# Tuning a minibinder against a bacterial START domain

The starting design is a helical minibinder of 66 residues. It lays its third helix across a largely hydrophobic surface of the target, a coenzyme Q-binding protein COQ10 START domain-containing protein from a Verrucomicrobiales bacterium. Every structure and binding effect described here is computed rather than measured.

The target, possibly one domain of the full protein: MFPAKYTHRTCLNASPEEVYKWHENPLALRKLTPEKDSVEIIKPAALQEGSVAHLRIPLLGCCLYVDWLAKLENVKPNKEFSDLQLSGPFRVWKHRHVFASVRHNKCEMRDEIEFIVPGGRIVHSVIYPFVLNRMKRVFKHRHKVLIDEFGEVQPEFLIEDTQKN

The starting binder: MSEEEFEKAVGLIVKVLREELGFSDDAIDDVVEKMNKNKDDKEELAFFFYLLLTNEDFRDALKRSR

The two are predicted to dock like this:
């Protein structure tokens, strides 16, 4: 077993409340999922503790697929929520969504993933790099969607400007 | 992917399907045909190999699918 962590973060020109609320829309998951992967959303989850999403990931163009069931947990409105794999391609998968305030009405959106890839030396030396690169591509896409929706801001250029008049 | 690298990957998959999973020759031919149609997509093939090697539910479903 080979535990791993991955984090992707982006500062968005919207409040944590706005970004969190955007995720409450059941259609958000479709936008966050790369079209290239042709993922089928069998059942989206409401953004509520214990809700379960069911995704189907096709392979090799059609009749082969893997099902992925994820349960929402640690739901804290406007602050964070997590999904935990109940069944799917990993041995362990926990994905934490963090909506952190960084300045007035700006949000640092963080996707924090903890996962365990099963398998021995062959999986880790040959196949794991491709799995990791696919995961990075997926999360880069997710943050691109958020940037297109809300706009990106740079942390070092976030200037708190109080109203002078 | 190089042609040589692809052929080696196909050989490994055929061996697993036949020796560990008990696939018929016809089922193996179907999988190989699908791999050929996707041979330029390393990410897709690697994900298929990953699931085949690591996921019992996927292997069980693959045996029932034709």
């Amino acid at each position: 077993m080979f535990p791993a962590k991955y984090t992707h973060r982006t500062c968005l020109n919207a409040s944590p409340e706005e970004v969190y609320k955007w995720h409450e829309n059941p259609l958000a998951l479709r936008k966050l999922t790369p079209e290239k992967d042709s993922v089928e959303i069998i059942k989206p989850a409401a953004l509520q503790e214990g809700s379960v999403a069911h995704l189907r990931i096709p392979l090799l163009g059609c009749c082969l697929y893997v099902d992925w069931l994820a349960k929402l947990e640690n739901v804290k409105p406007n602050k964070e929520f997590s999904d935990l794999q109940l069944s799917g391609p990993f041995r362990v998968w926990k994905h934490r969504h963090v909506f952190a305030s960084v300045r007035h009405n700006k949000c640092e959106m963080r996707d924090e993933i903890e996962f365990i890839v099963p398998g021995g030396r062959i999986v880790h030396s040959v196949i794991y790099p491709f799995v990791l690169n696919r995961m990075k591509r997926v999360f880069k896409h997710r943050h691109k969607v958020l940037i297109d929706e809300f706009g990106e801001v740079q942390p070092e250029f976030l200037i708190e400007d109080t109203q002078k008049n | 992917m190089s042609e040589e690298e692809f052929e080696k990957a196909v050989g490994l998959i055929v061996k697993v399907l036949r020796e560990e999973l008990g696939f018929s020759d016809d089922a193996i031919d179907d999988v190989v045909e699908k791999m050929n149609k996707n041979k330029d997509d390393k990410e897709e093939l690697a994900f298929f190999f990953y699931l085949l090697l690591t996921n019992e539910d996927f292997r069980d479903a693959l045996k029932r699918s034709r």

On one side, the binder's Glu44, Phe47, Phe48 and Leu51 gather around a target loop carrying Leu59 and Leu60. In the middle, the binder's Tyr50 and Thr54 reach the target loops holding Pro89 and Pro118. On the other side, the binder's Lys42, Glu43 and Ala46 face a target helix bearing Phe130, Arg134 and Arg137.

Each trial swaps one or two binder residues in the incumbent, the best design so far, and is judged against it.

## Trial 1: threonine in place of Lys34, glutamate in place of Leu45

Threonine at 34 with glutamate at 45: probably a far worse binder. Lys34, in the second helix, rests against the target's Leu60 and Cys62, while Leu45, in the third, grazes Leu60. The variant cannot be placed reliably on the target. A shorter side chain and a new charge may both suit this greasy loop poorly, but their effects cannot be separated.

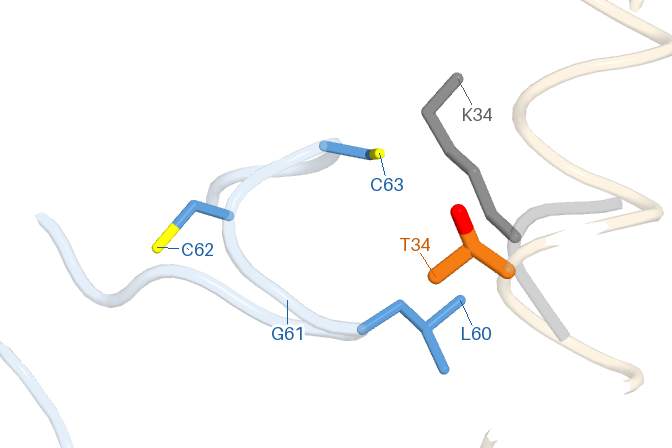
Thr34 near the target's Leu60, Gly61, Cys62 and Cys63, with the old side chain gray, the new one orange and target residues blue. In every panel, a dashed line is a polar contact in that particular model; the text follows the consensus of the predictions, so the two can differ.

## Trial 2: tyrosine in place of Glu43

When tyrosine goes in at 43, predicted binding weakens. Glu43 lies along the target's Arg134 and forms a salt bridge with Arg137. Tyrosine has no negative charge to continue that pairing, which may be why no dependable binding pose emerges.

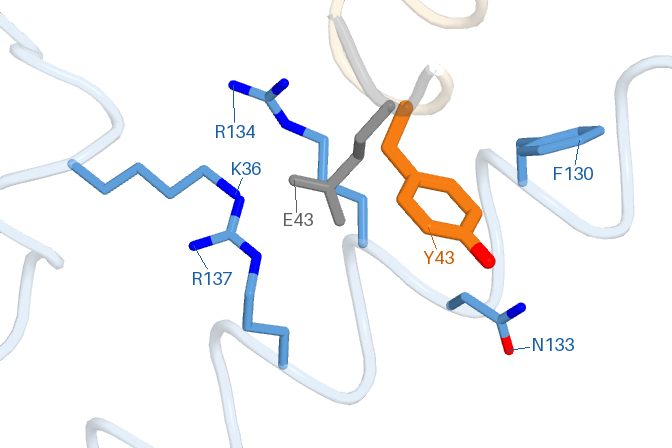
Tyrosine in place of Glu43, laid onto the earlier design's pose, near the target's Asn133, Arg134 and Arg137.

## Trial 3: phenylalanine in place of Leu45

If you put phenylalanine at 45, predicted binding goes down. Leucine only brushes the target's Leu60, and the larger ring leaves the binder's placement uncertain. So slight a contact explains little, though the ring might crowd the binder's own helices.

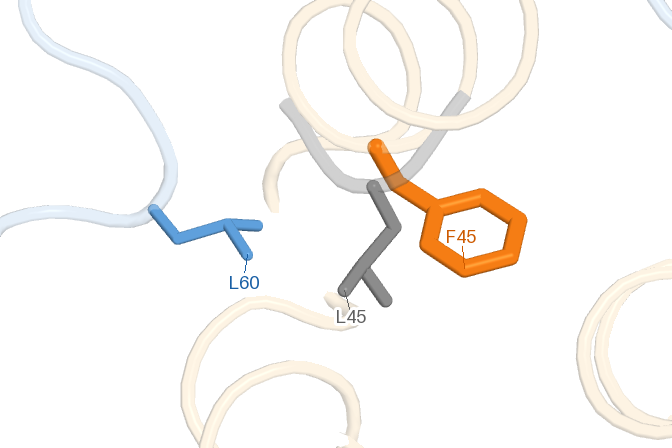
Phenylalanine in place of Leu45, beside the target's Leu60.

## Trial 4: alanine in place of Glu43

Alanine at 43: probably a worse binder. The glutamate that paired with the target's Arg137 shrinks to a methyl group, and the model settles on no clear pose. A large neutral side chain and a small one have now both fallen short, suggesting that the charge matters.

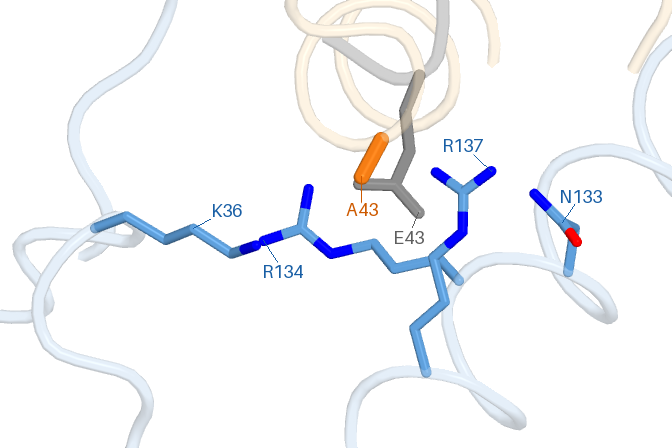
Alanine in place of Glu43, near the target's Asn133, Arg134 and Arg137.

## Trial 5: asparagine in place of Glu44

With asparagine at 44, the predicted grip on the target should strengthen. Glu44 touches the target's Leu59 and Leu60, hydrogen-bonds to the Leu60 backbone and forms a salt bridge with Arg134. Asn44 gives up the bridge, keeps the backbone bond and adds another to the Pro58 backbone. An amide can both donate and accept hydrogen bonds, which plausibly suits the loop's exposed edge.

Nearby, the binder's Phe47 trades the target's Arg134 for Ile57, and its Phe48 reaches Leu59. Asn44 is carried forward.

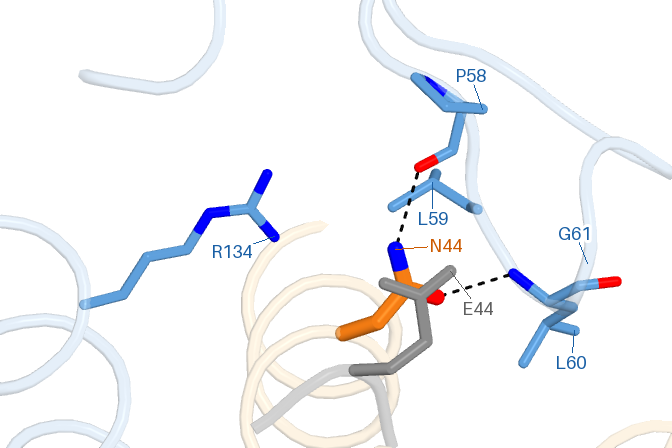
Asparagine in place of Glu44, with the target's Pro58, Leu59, Leu60 and Arg134.

## Trial 6: aspartate in place of Asn44, leucine in place of Phe48

If you combine aspartate at 44 with leucine at 48, predicted binding drops sharply. No trustworthy pose remains. Aspartate lacks the hydrogen-bond donor that asparagine offers the target's backbone, and leucine has less surface than Phe48 to lay against the target's Leu59 and Leu60. Either change could be responsible.

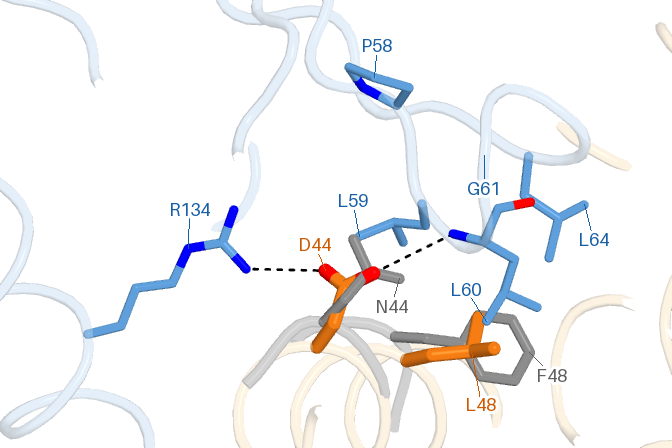
Asp44 and Leu48, near the target's Pro58, Leu59, Leu60 and Leu64.

## Trial 7: phenylalanine in place of Ala46

Phenylalanine at 46: probably a much worse binder. The new ring meets the target's Phe130, just as alanine does. Elsewhere, the binder's Met1 loses Phe130 and its Thr54 loses Val123, although its Phe47 and Tyr50 gain contacts. The bulk may be shifting the binder along the target helix.

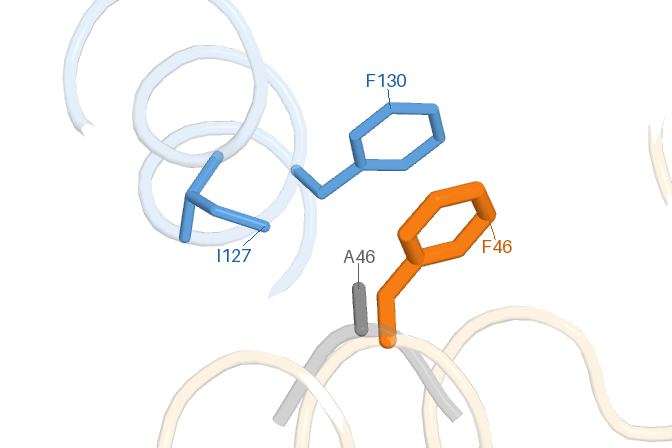
Phenylalanine in place of Ala46, with the target's Ile127 and Phe130.

## Trial 8: glutamine in place of Asn55

When glutamine takes position 55, binding is expected to weaken greatly. Asn55, in the loop after the third helix, hydrogen-bonds to the backbone of the target's Gly88. Glutamine, one carbon longer, bonds to Pro89 instead. The binder's Tyr50 gains contacts, but its Phe49 and Thr54 leave the target's Ile127 and Val123. The amide's reach seems to matter.

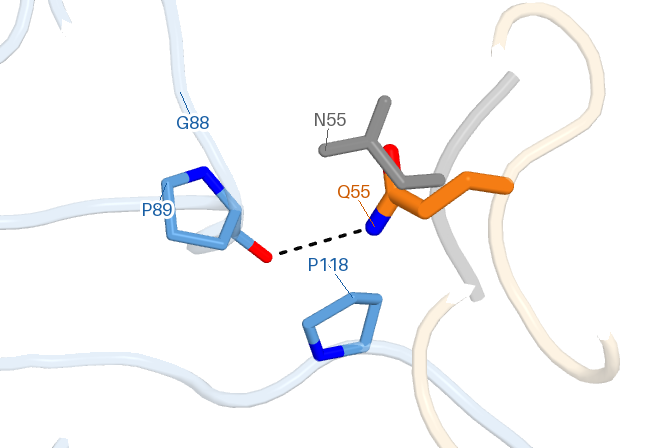
Glutamine in place of Asn55, with the target's Gly88, Pro89 and Pro118.

## Trial 9: phenylalanine in place of Lys42, glutamate in place of Phe48

If you pair phenylalanine at 42 with glutamate at 48, predicted binding falls steeply. Lys42 leans on the target's Phe130 and Phe48 on its Leu59 and Leu60, but the variant has no convincing placement. A charge against those leucines is likely to be costly, though the swap at 42 may share the blame.

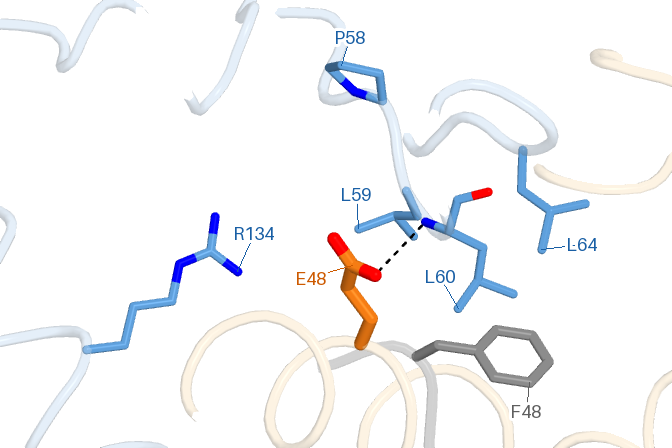
Glutamate in place of Phe48, near the target's Pro58, Leu59, Leu60 and Leu64.

## Trial 10: lysine in place of Met35, aspartate in place of Glu43

Lysine at 35 with aspartate at 43: probably a far worse binder. Met35 offers a nonpolar surface to the target's Leu60, where lysine brings a charge. Aspartate keeps Glu43's charge but may be too short to reach the target's Arg137. With the pose unresolved, neither explanation can be singled out.

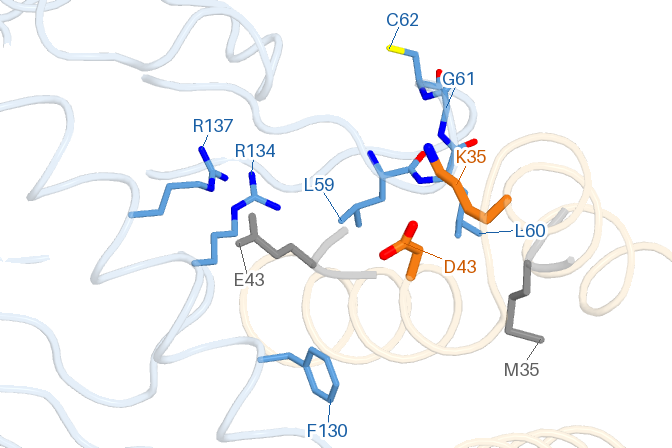
Lys35 and Asp43, laid onto the earlier design's pose, near the target's Leu60, Arg134 and Arg137.

## Trial 11: lysine in place of Glu5, aspartate in place of Glu43

When lysine at 5 accompanies aspartate at 43, modelled binding weakens severely. Glu5, in the first helix, touches the target's Val126, while Glu43 pairs with Arg137. Again the model cannot seat the binder with confidence. Asp43 is common to this trial and the previous one, which makes it a suspect without isolating it.

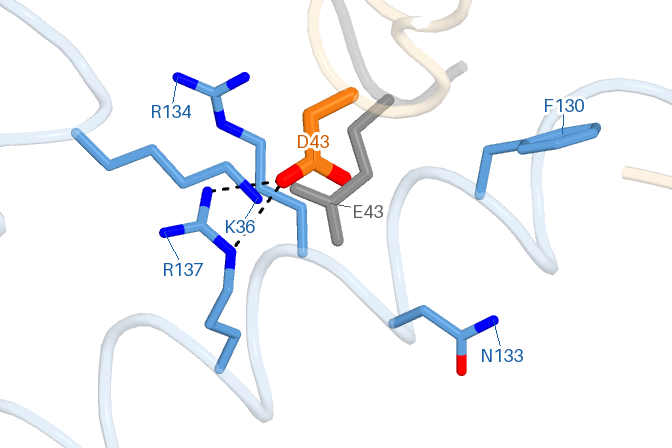
Aspartate in place of Glu43, near the target's Asn133, Arg134 and Arg137.

## Trial 12: methionine in place of Tyr50, glutamine in place of Ala61

If you put methionine at 50 and glutamine at 61, predicted binding goes up. Tyr50 hydrogen-bonds to the target's Pro89 backbone and touches Val117 and Val131. Flexible Met50 loses that bond and settles against Pro89, Pro118 and Ile127. In the fourth helix, Ala61 has no lasting target contact, whereas Gln61 lies against the target's Tyr65 and bonds to its backbone.

Better nonpolar fit and a new polar anchor could each help, so the credit stays with the pair. Both swaps join the incumbent.

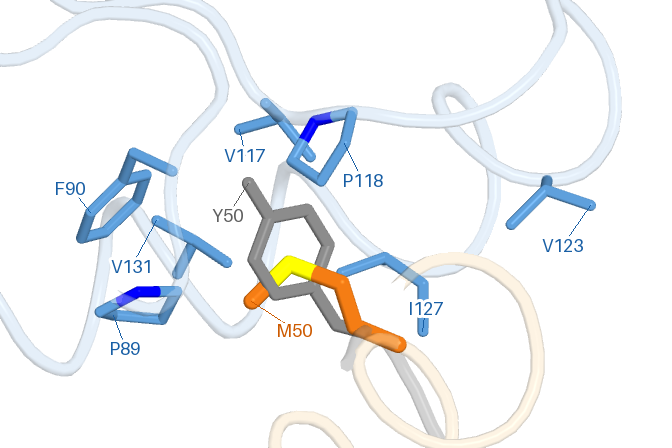
Methionine in place of Tyr50, among the target's Pro89, Val117, Pro118, Ile127 and Val131.

## Trial 13: aspartate in place of Glu43, glutamate in place of Phe47

Aspartate at 43 with glutamate at 47: probably a much worse binder. In the incumbent, Glu43 engages the target's Asn133, Arg134 and Arg137, while Phe47 nestles among its Leu59, Pro89 and Phe90. The variant finds no reliable pose. Burying a carboxylate there would be expensive, but the shortened acid at 43 may also contribute.

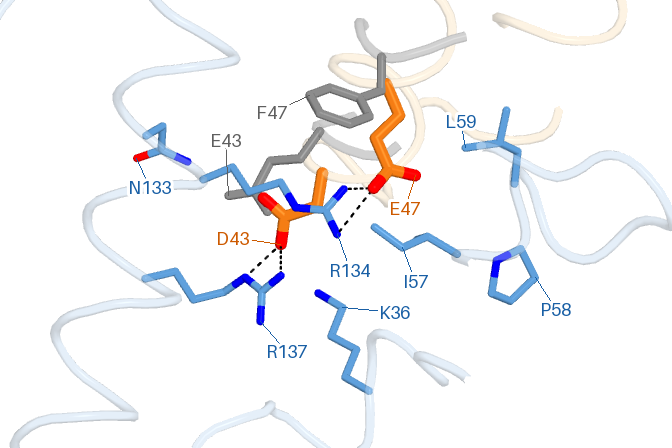
Asp43 and Glu47, near the target's Leu59, Asn133, Arg134 and Arg137.

## Trial 14: leucine in place of Phe48

When leucine alone goes in at 48, the predicted hold on the target loosens greatly. Leucine still touches the target's Leu60, but the binder's Lys34 and Asn38 lose that residue, and its Leu51 loses Leu59. The ring appears to support the whole cluster around this loop. Its loss might be enough to explain trial 6, leaving Asp44's effect unknown.

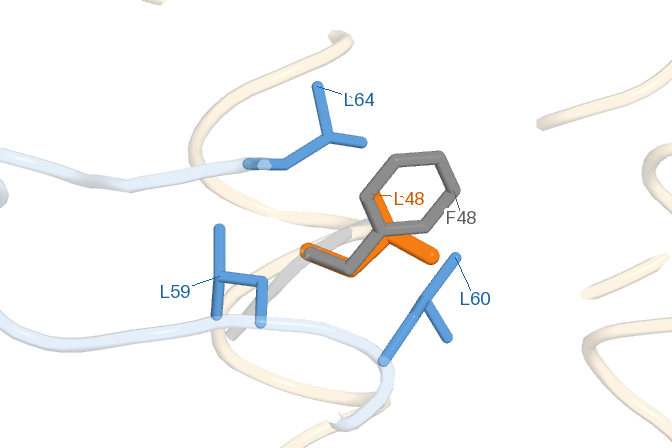
Leucine in place of Phe48, with the target's Leu59, Leu60 and Leu64.

## Trial 15: glycine in place of Lys34

If you cut position 34 back to glycine, predicted binding goes down. Lysine rests against the target's Leu60, probably through its hydrocarbon stem, while glycine hardly reaches it. Glycine also tends to destabilize helices, which may add to the cost.

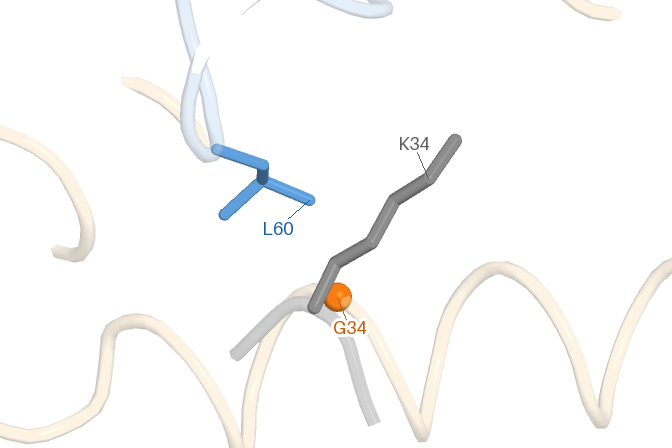
Glycine in place of Lys34, beside the target's Leu60.

## Trial 16: leucine in place of Phe23

Leucine at 23: probably a better binder. Neither side chain at this loop position keeps steady contact with the target, so the interface does not explain the predicted gain. An effect on the binder's own packing is possible. Leu23 is kept.

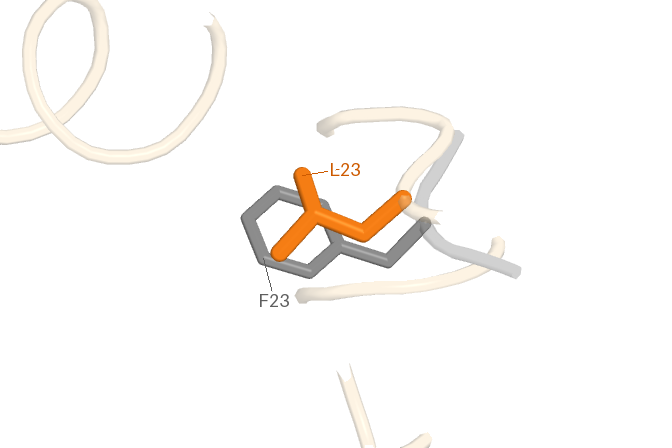
Leucine in place of Phe23, with no target residue close enough to be drawn.

## Trial 17: threonine in place of Leu51

With threonine at 51, modelled binding should strengthen. It meets the same target residues as leucine: Leu59, Val66 and Pro89. Further off, the binder's Met1 and Ala9 gain the target's Val126, and its Leu12 gains Ile122, while its Ala46, Phe47 and Met50 each give up a contact. The smaller side chain may let the binder tilt its first helix toward the target. Thr51 enters the incumbent.

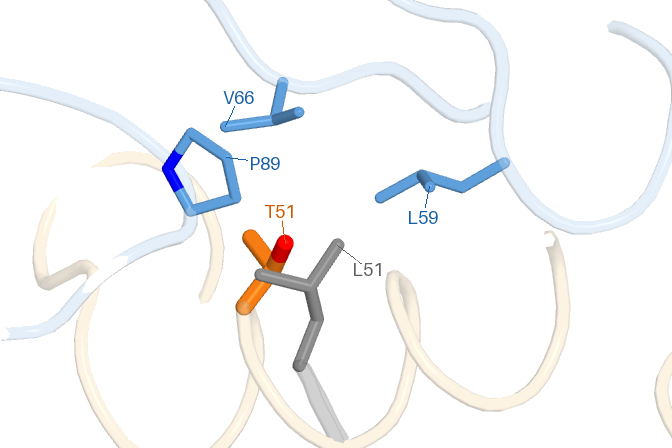
Threonine in place of Leu51, with the target's Leu59, Val66 and Pro89.

## Trial 18: proline in place of Lys42

If you put proline at 42, predicted binding stays about where it is. Proline touches the target's Phe130 as lysine does, suggesting that this contact needs no charge. The binder gains contacts through Lys8, Phe48 and Phe49 and loses others through Met1, Ala9 and Leu12, apparently an even trade. The incumbent keeps Lys42.

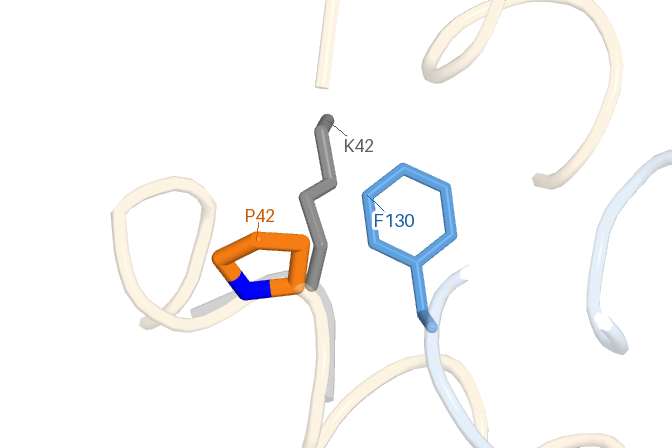
Proline in place of Lys42, beside the target's Phe130.

## Trial 19: phenylalanine in place of Met50

Phenylalanine at 50: probably a worse binder. Both side chains touch the target's Phe90, Val117, Pro118 and Val131, but the ring exchanges Pro89 for Ile127. The binder's Leu53 also loses the target's Pro118, amid mixed changes elsewhere. A rigid ring may fit this hollow less comfortably than a flexible chain, so Met50 stays.

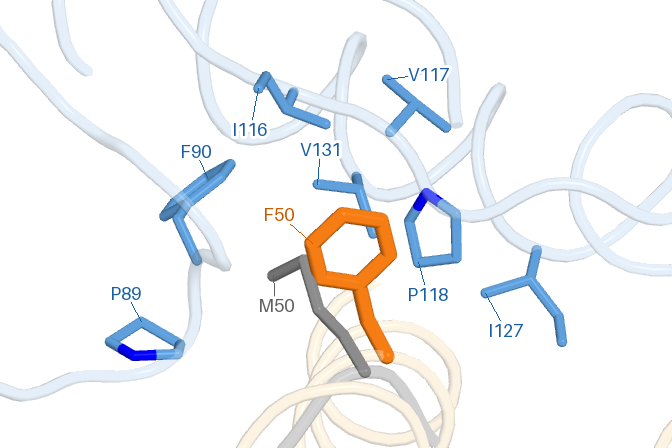
Phenylalanine in place of Met50, among the target's Pro89, Phe90, Val117, Pro118, Ile127 and Val131.

## The final design

The best design overall comes from trial 17 and carries Leu23, Asn44, Met50, Thr51 and Gln61. It is predicted to bind far better than the start, with a confidently modelled interface.

Its sequence: MSEEEFEKAVGLIVKVLREELGLSDDAIDDVVEKMNKNKDDKENLAFFFMTLLTNEDFRDQLKRSR

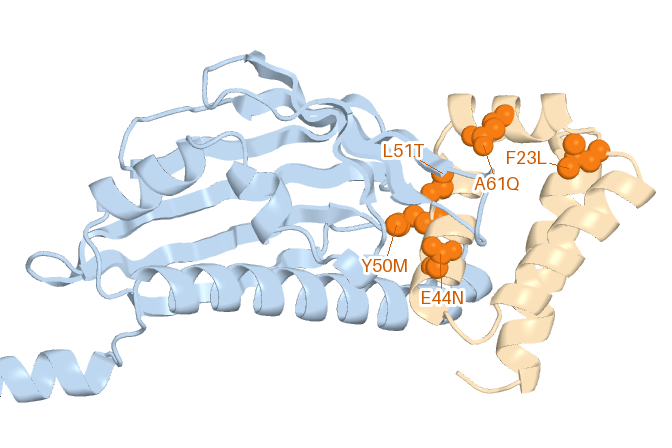
The final complex, with the target pale blue, the binder pale orange and the side chains that differ from the start as orange spheres.

## What this target wants

The predictions favor a nonpolar center built on the binder's third helix. Phe48 covers the target's Leu60, helped by a long side chain at binder position 34. Phe47 and a flexible Met50 fill the space by the target's Pro89, Phe90 and Val131, while threonine does better than leucine at 51.

Around that center, they favor amides that reach the target's backbone: Asn44 for Pro58 and Leu60, Asn55 for Gly88, and possibly Gln61 for Tyr65, though it was tested only alongside Met50. Glutamate is the preferred residue at binder position 43, facing the target's Arg137. Position 42 tolerates proline, and leucine is favored at 23, away from the interface.

The models argue against phenylalanine at binder positions 45, 46 and 50, leucine at 48, glycine at 34, glutamine at 55 and neutral replacements at 43. Aspartate at 43 and new charges against the target's hydrophobic loops also look risky, although they appear only in paired swaps.